How can a small helical protein grip a site made of β-strands and their neighbouring loops, where nonpolar side chains lie among charged and hydrogen-bonding ones? It has to cover the greasy patches while leaving the polar groups either a partner or access to water. Here that site belongs to a DUF5085 domain-containing protein from Schleiferilactobacillus perolens, and the binder is a 65-residue minibinder with three helices. Every complex described is a predicted structure, and every effect on binding is computed from it rather than measured.

The target sequence is: MKEMISMAPTIQEQPLYMQYLISTQHTASPDEWATGLNELQEVIVDKEFYQVAPVVVKMARLSDDRFQFIYYVPISLPLTGNSQFSEQFHYVDKLAVDHALVLRQANNTASYRDAIKILEEYANQNGYTLSGDYYMVVTEIYDTYVLDIFAKLESGWHA

The starting binder is: MKKYQNILNYAEQQKDPPDYLELLIIFITVALEAMEETEDEEELESLEELYEEALEMKEEYEEEQ

Backbone model:
Amino acid sequence: MKEMISMAPTIQEQPLYMQYLISTQHTASPDEWATGLNELQEVIVDKEFYQVAPVVVKMARLSDDRFQFIYYVPISLPLTGNSQFSEQFHYVDKLAVDHALVLRQANNTASYRDAIKILEEYANQNGYTLSGDYYMVVTEIYDTYVLDIFAKLESGWHA
Amino acid sequence: MKKYQNILNYAEQQKDPPDYLELLIIFITVALEAMEETEDEEELESLEELYEEALEMKEEYEEEQ
Repeated sequence: MKEMISMAPTIQEQPLYMQYLISTQHTASPDEWATGLNELQEVIVDKEFYQVAPVVVKMARLSDDRFQFIYYVPISLPLTGNSQFSEQFHYVDKLAVDHALVLRQANNTASYRDAIKILEEYANQNGYTLSGDYYMVVTEIYDTYVLDIFAKLESGWHA
Repeated sequence: MKKYQNILNYAEQQKDPPDYLELLIIFITVALEAMEETEDEEELESLEELYEEALEMKEEYEEEQ
């Protein structure tokens, strides 16, 4: 059994499953990742949805200073009918990341980028292959965030 | 539905819920200390409720060990 080096005592292998999600996306700089959270909160109130789990943010780099962020908020009931109920918002039935490494960070700033580097170093040291997809679970308490960063593992090796 | 129920729902989904709850309780405590001089009584009550529920949930998991 390989011993994990204590770079981050909270790294563990864990899946991420959510269902009945409202999604929106934004392109922004890495430091502006929180912008879409306000829009999701507004639509939750406006449409009287009930959020049942934290927001998940999927991240993709487009260039050095531009990221695409896809925001997902799990709601209590599925939406039947049209999966796109406006130009901004889509309904997604399921978000499933079957194999991932998760690193937890308690902060409300850009430290998610450091978490990604830590996860990449951990994966290299311990023989994991990352797919390149990253998901951030955003737990908002009062005026700050606890961030769980999931790095998806390459699924082709389990076939 | 309580303001922070979504957080408690997520905590139950973790591979090791007591470990997550320990971190969460620390963070709630920091938030409560930051609110020491605030007049937002509704948010204070919500955070205190979350704190108590997180402690209770963590204790229940630990008793099963």

Each candidate makes one substitution in the binder, always on the best design so far.

What does L23A, in the second helix, do? Computed binding goes down sharply. The binder's L23 rests against target R104, and with alanine there the model finds no reliable placement for the binder. Leucine probably supplies a needed nonpolar surface along the arginine's long side chain, beyond the reach of a methyl group. The starting design stays.

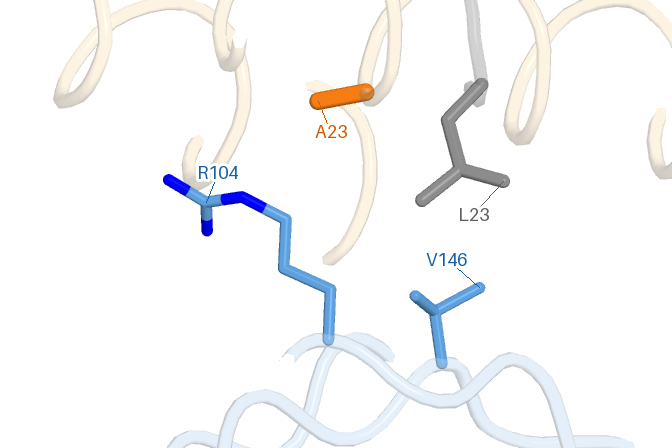
L23A is laid onto the earlier pose near target R104 and V146, with the old side chain in gray, the new one in orange and target residues in blue. The close-ups each come from a single predicted structure, whose polar contacts are dashed; the text follows the consensus of the predictions, so the two can differ.

How does N6P, in the first helix, fare? It brings a predicted gain. Proline touches target Q51, V52 and A53 just as asparagine does, while binder F27 leaves target A106 and binder L47 leaves target Y142. These contacts do not explain the gain, though a less polar side chain may suit this target loop. N6P is carried forward.

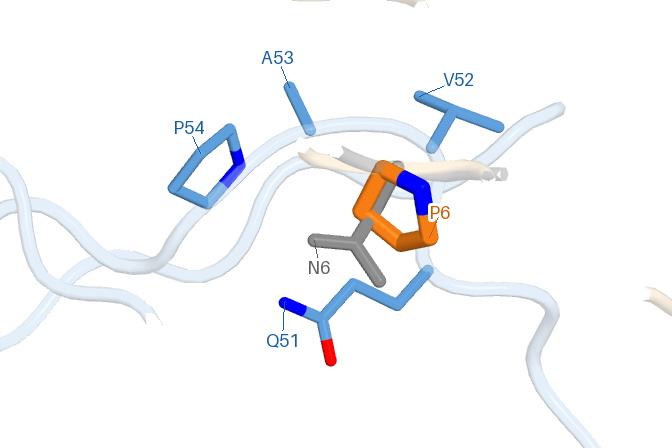
N6P is shown beside target Q51, V52, A53 and P54.

What follows from K15R, which keeps a positive charge in the first helix? The candidate is less likely to bind, by the model. K15 hydrogen-bonds to the backbone of target E13, lies against target Q14 and bonds to it through its own backbone. Arginine holds no lasting contact. The binder also shifts: its I26 and V30 gain contacts, but its Y10, Y20 and F27 part from target M18, R104 and T144, respectively. Charge alone appears insufficient, and lysine stays.

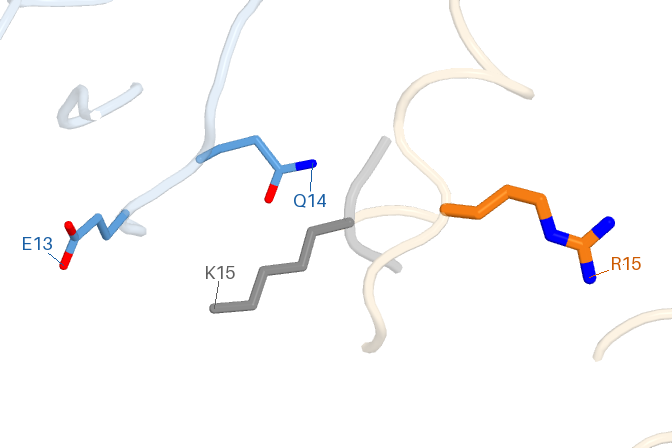
K15R appears with target E13 and Q14.

And P17K, in the loop after the first helix? Computed binding goes up. Proline has no steady partner, whereas lysine lies against target Q14. The binder resettles, bringing its Y10 against target D148, its P18 against target Q12 and its D19 backbone into a hydrogen bond with target R104, while its Q14 and K15 give up hydrogen bonds. A more flexible loop may allow a better overall fit. The best design so far now carries N6P/P17K.

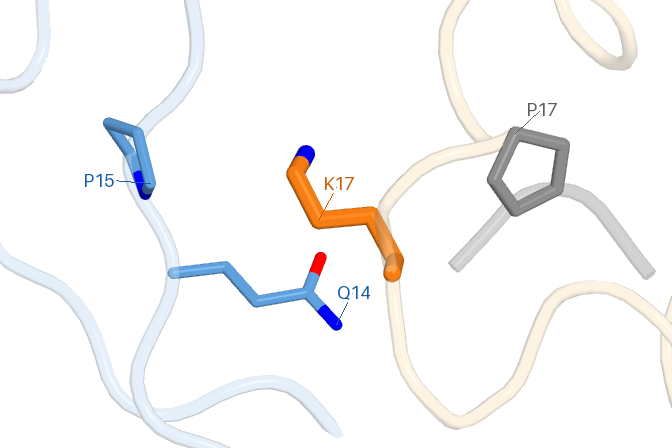
P17K is shown near target Q14 and P15, with the old binder laid onto the new pose.

What does the charge reversal E12R do in the first helix? The predicted effect is neutral. Neither glutamate nor arginine keeps in touch with the target, which probably explains why the sign of the charge matters little. E12 is retained.

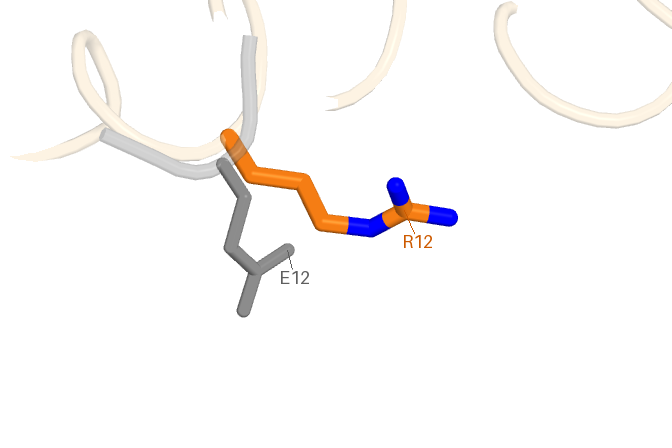
E12R is shown with no target residue close enough to draw.

How does the shorter acid of E22D serve in the second helix? Computed binding stays about level. E22 forms a salt bridge with target R104, while aspartate only grazes target M7. That bridge seems dispensable, perhaps because binder D19 also pairs with the arginine. The substitution is not adopted.

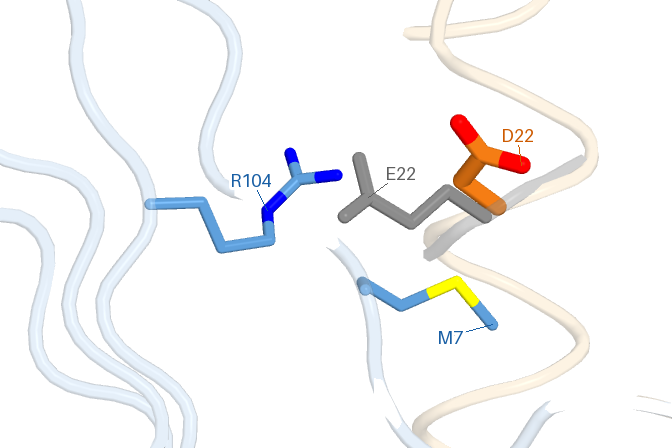
E22D is drawn with target M7 and R104.

What happens with D19T, in the loop before the second helix? The candidate is about as likely to bind, by the model. Threonine gives up the salt bridge to target R104 but hydrogen-bonds to it, keeping both the backbone bond to that arginine and the bond to target Q14. It also touches target Q12, and binder Q14 gains a bond to target Q14. Neutral polar contacts plausibly make up for the charge. D19 stays.

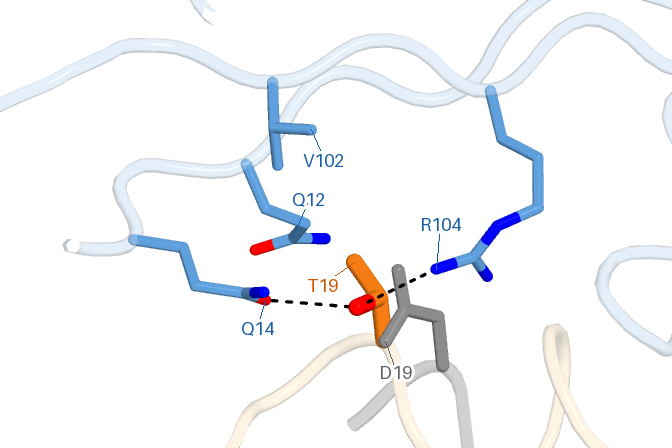
D19T sits among target Q12, Q14, V102 and R104.

What does I26F bring to the second helix? The result is a large predicted loss. Isoleucine nestles against target R104, A106 and V146, and phenylalanine keeps only A106 and V146. Target R104 also loses its bond to the binder's D19 backbone and its salt bridge with binder E22. The rigid ring is probably too bulky for this spot, so I26 remains.

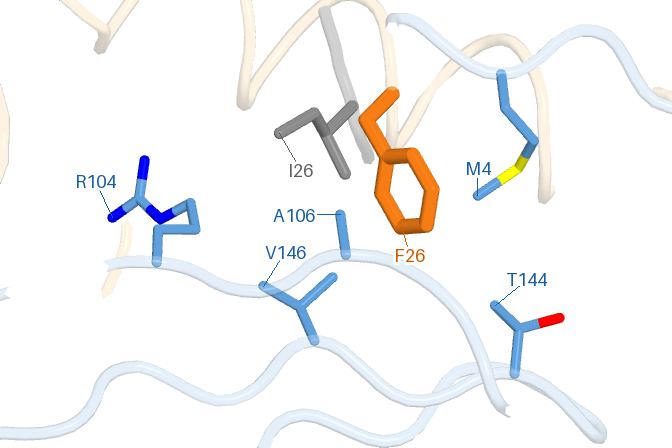
I26F is shown with nearby target residues, including R104, A106 and V146.

How does E22Y, in the same helix, compare with the best design so far? There is no clear predicted gain or loss. Tyrosine trades the salt bridge with target R104 for packing along target M7, A8 and P9. The arginine loses its bond to the binder's D19 backbone, but rests on that residue and bonds to binder Y10 and Q14. These exchanges may roughly cancel, and E22 is kept.

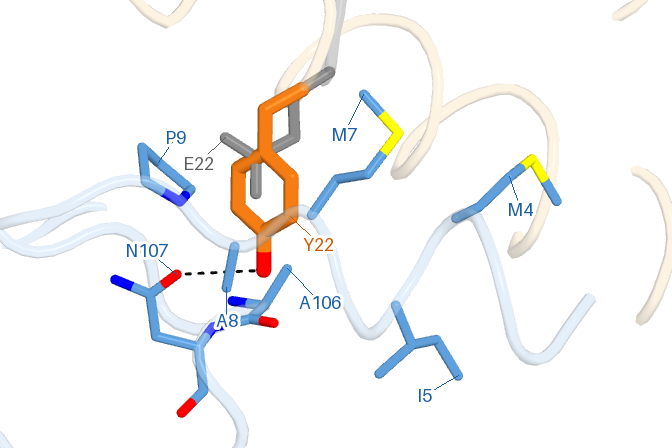
E22Y appears beside target residues including M7, A8 and P9.

What about L50W, in the third helix? The predicted effect is strongly negative. Both side chains touch target I141, so the larger one finds no new partner. Elsewhere, binder P6 leaves target V52, binder I26 leaves target A106, and the binder's D19 backbone lets go of target R104. Such scattered losses suggest that tryptophan disturbs how the helices sit on the target. Leucine stays.

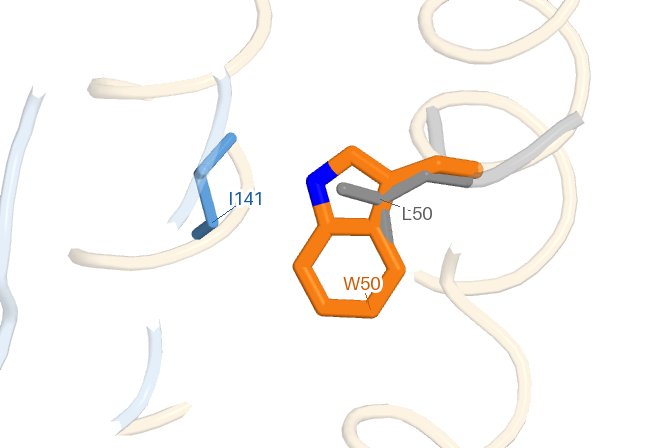
L50W is drawn next to target I141.

What does P6Y change in the first helix? Computed binding is essentially unchanged. Tyrosine keeps proline's contacts with target Q51, V52 and A53, reaches target P54 and hydrogen-bonds to the backbone of target E140. The additions bring no evident benefit, so either ring may already offer enough nonpolar surface for this loop. P6 is retained.

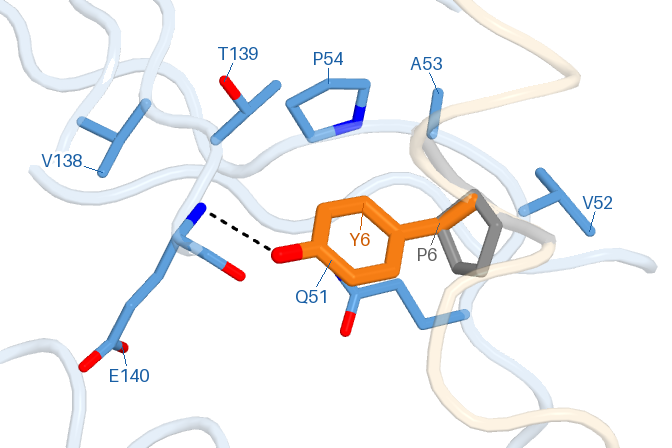
P6Y is shown with target residues including Q51, V52, A53, P54 and E140.

How does Y10I, further along that helix, turn out? The candidate is far less likely to bind, by the model. Tyrosine spans target M18, P54, V137 and D148 and hydrogen-bonds to D148, whereas isoleucine reaches only P54. Target R104 also gains a bond to binder Q14 and loses its bridge to binder E22. A short, branched side chain apparently cannot cover this broad patch, and Y10 stays.

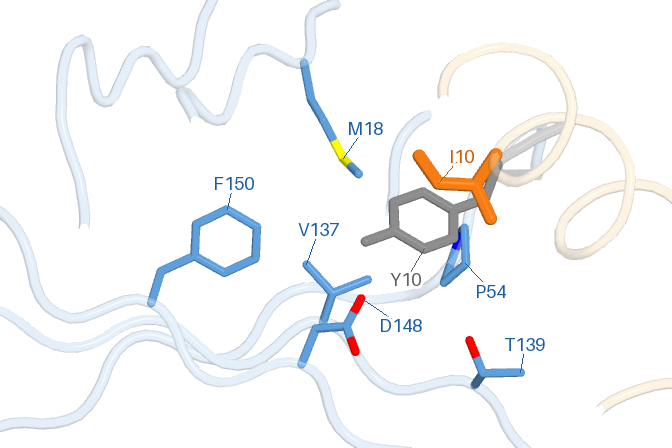
Y10I faces target M18, P54, V137, T139, D148 and F150.

What is the effect of Y4N, in the binder's opening loop? Computed binding goes down. Y4 leans on target I141 and hydrogen-bonds to the backbone of target Y142, while asparagine makes no persistent contact. Although an amide can form hydrogen bonds, it likely lacks the reach and flat surface needed here. The substitution is dropped.

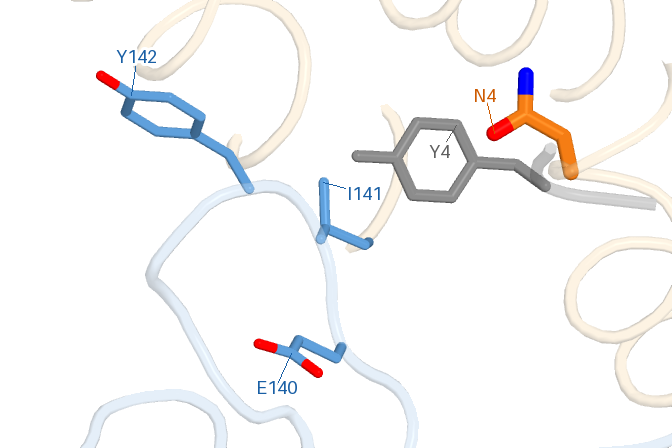
Y4N is shown near target E140, I141 and Y142.

What does I26W do in the second helix? It gives a large predicted loss. Tryptophan keeps isoleucine's contacts with target A106 and V146 and spreads onto I5, M7, I141 and T144, but leaves R104. The binder's E22 salt bridge also goes, as does the contact of its F27 with target T139. As with phenylalanine, excess bulk is a plausible cause: touching more of the target need not mean fitting it better. Isoleucine is kept.

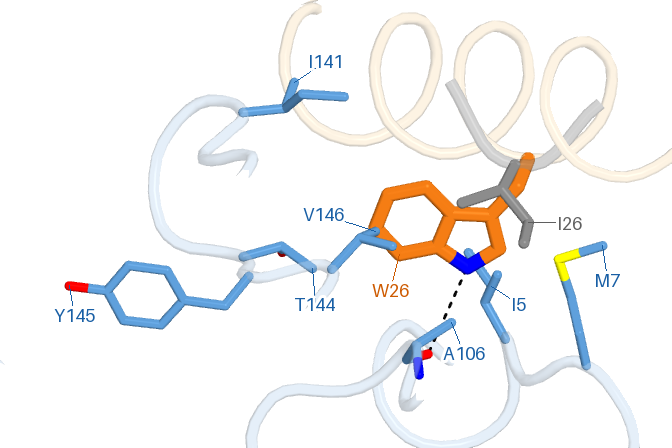
I26W appears among target residues including I5, M7, A106, I141, T144 and V146.

How does Y4I fare in the opening loop? The predicted effect is negative. Isoleucine keeps neither tyrosine's packing against target I141 nor its bond to the backbone of target Y142. Since a polar and a nonpolar replacement both fall short, the position probably benefits from tyrosine's combination of ring and hydroxyl. Y4 remains.

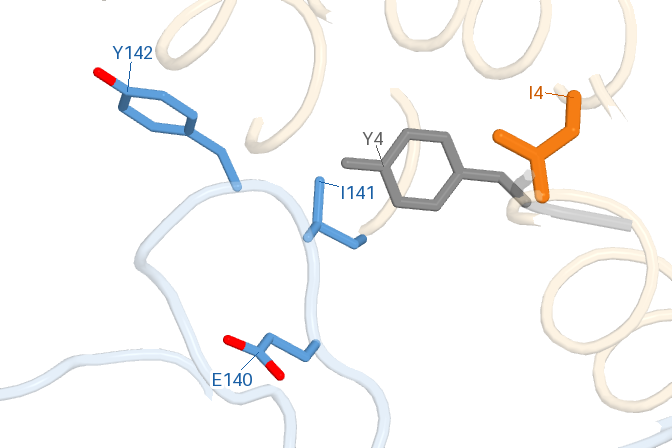
Y4I is drawn with target E140, I141 and Y142.

And I26T, in the second helix? Computed binding holds about steady. Threonine, branched like isoleucine, still touches target A106 and V146, though not R104. That arginine loses the binder's E22 bridge and D19 backbone bond, but now rests on D19 and bonds to binder Y10 and Q14. The same losses accompany I26F, so they alone are unlikely to explain its result. A compact side chain may leave room for the arginine to find other partners. The best design so far is unchanged.

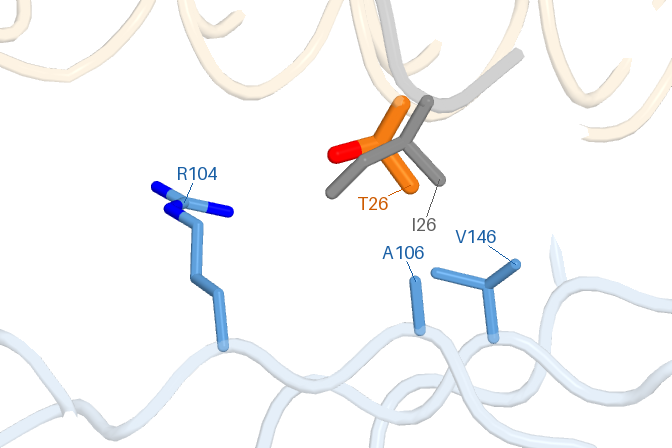
I26T is shown beside target R104, A106 and V146.

What comes of Y10W, in the first helix? The model finds this candidate about equally likely to bind. Tryptophan covers target P54, V137 and D148, without tyrosine's contact with M18 or its hydrogen bond to D148. Set beside Y10I, this suggests that a broad aromatic face matters more than the hydroxyl. Tyrosine is retained.

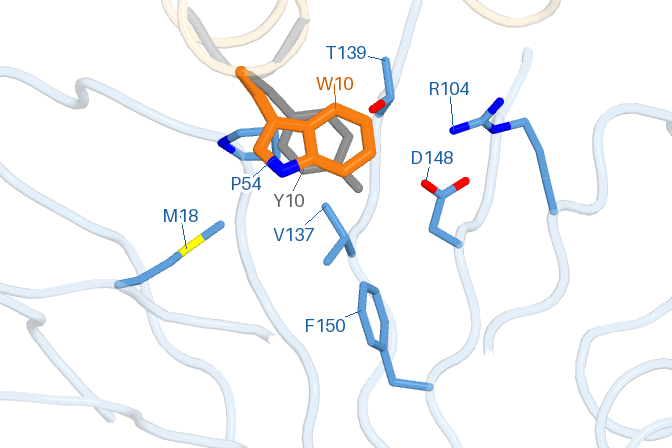
Y10W appears with target residues including M18, P54, V137 and D148.

What does T38R do in the loop after the second helix? Computed binding falls steeply. Threonine sits against target Y142, and with arginine the model no longer settles on a dependable complex. A long, charged side chain may not fit there, but without a trustworthy structure the cause stays uncertain. T38 stays.

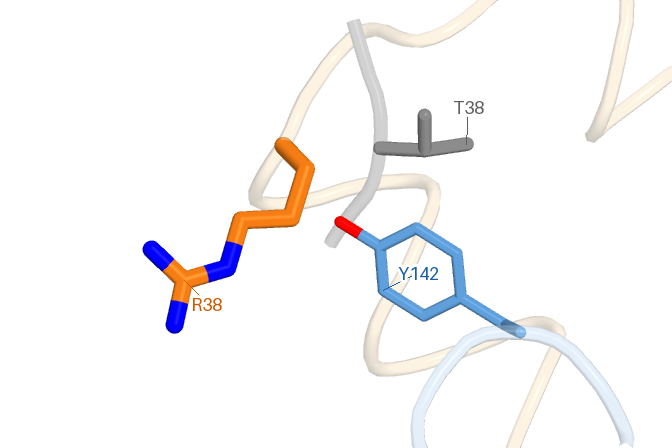
T38R is laid onto the earlier pose beside target Y142.

The best design overall is N6P/P17K. By the model, it is far more likely to bind than the starting design, and its interface is predicted with confidence.

Its sequence is: MKKYQPILNYAEQQKDKPDYLELLIIFITVALEAMEETEDEEELESLEELYEEALEMKEEYEEEQ

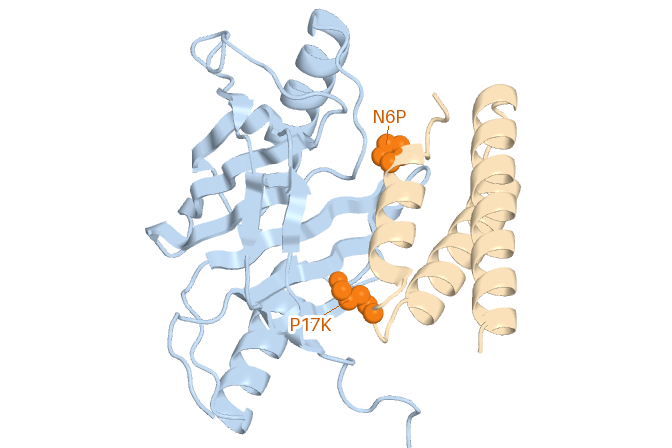
The whole final complex shows the target in pale blue, the binder in pale orange and the side chains of N6P/P17K as orange spheres.

What, then, does this target want from a binder? The predictions favor aromatic side chains at two places near the binder's start. Position 4 does best with tyrosine, which reaches target I141 and the Y142 backbone. Position 10 accepts tyrosine or tryptophan over target P54, V137 and D148. Between them, proline or tyrosine at position 6 suits the target loop from Q51 to A53.

Across the target's strands, the predictions favor nonpolar side chains of moderate size: leucine at 23 against target R104, isoleucine at 26 against target A106 and V146 (where the more polar threonine also serves), and leucine at 50 against target I141. Threonine at 38 is preferred to arginine beside target Y142. Binder F27 and V30 also cover the surface around target I141, though no candidate tests them.

At the polar edge around target Q12, Q14 and R104, the predictions favor lysine over proline at 17 and, in the earlier pose where it is tested, lysine over arginine at 15. The salt bridge from either binder D19 or E22 can be given up singly at little predicted cost. The changes to avoid, by the model, are trimming L23 to alanine, removing the ring at 4 or 10, and adding bulk at 26, 38 or 50.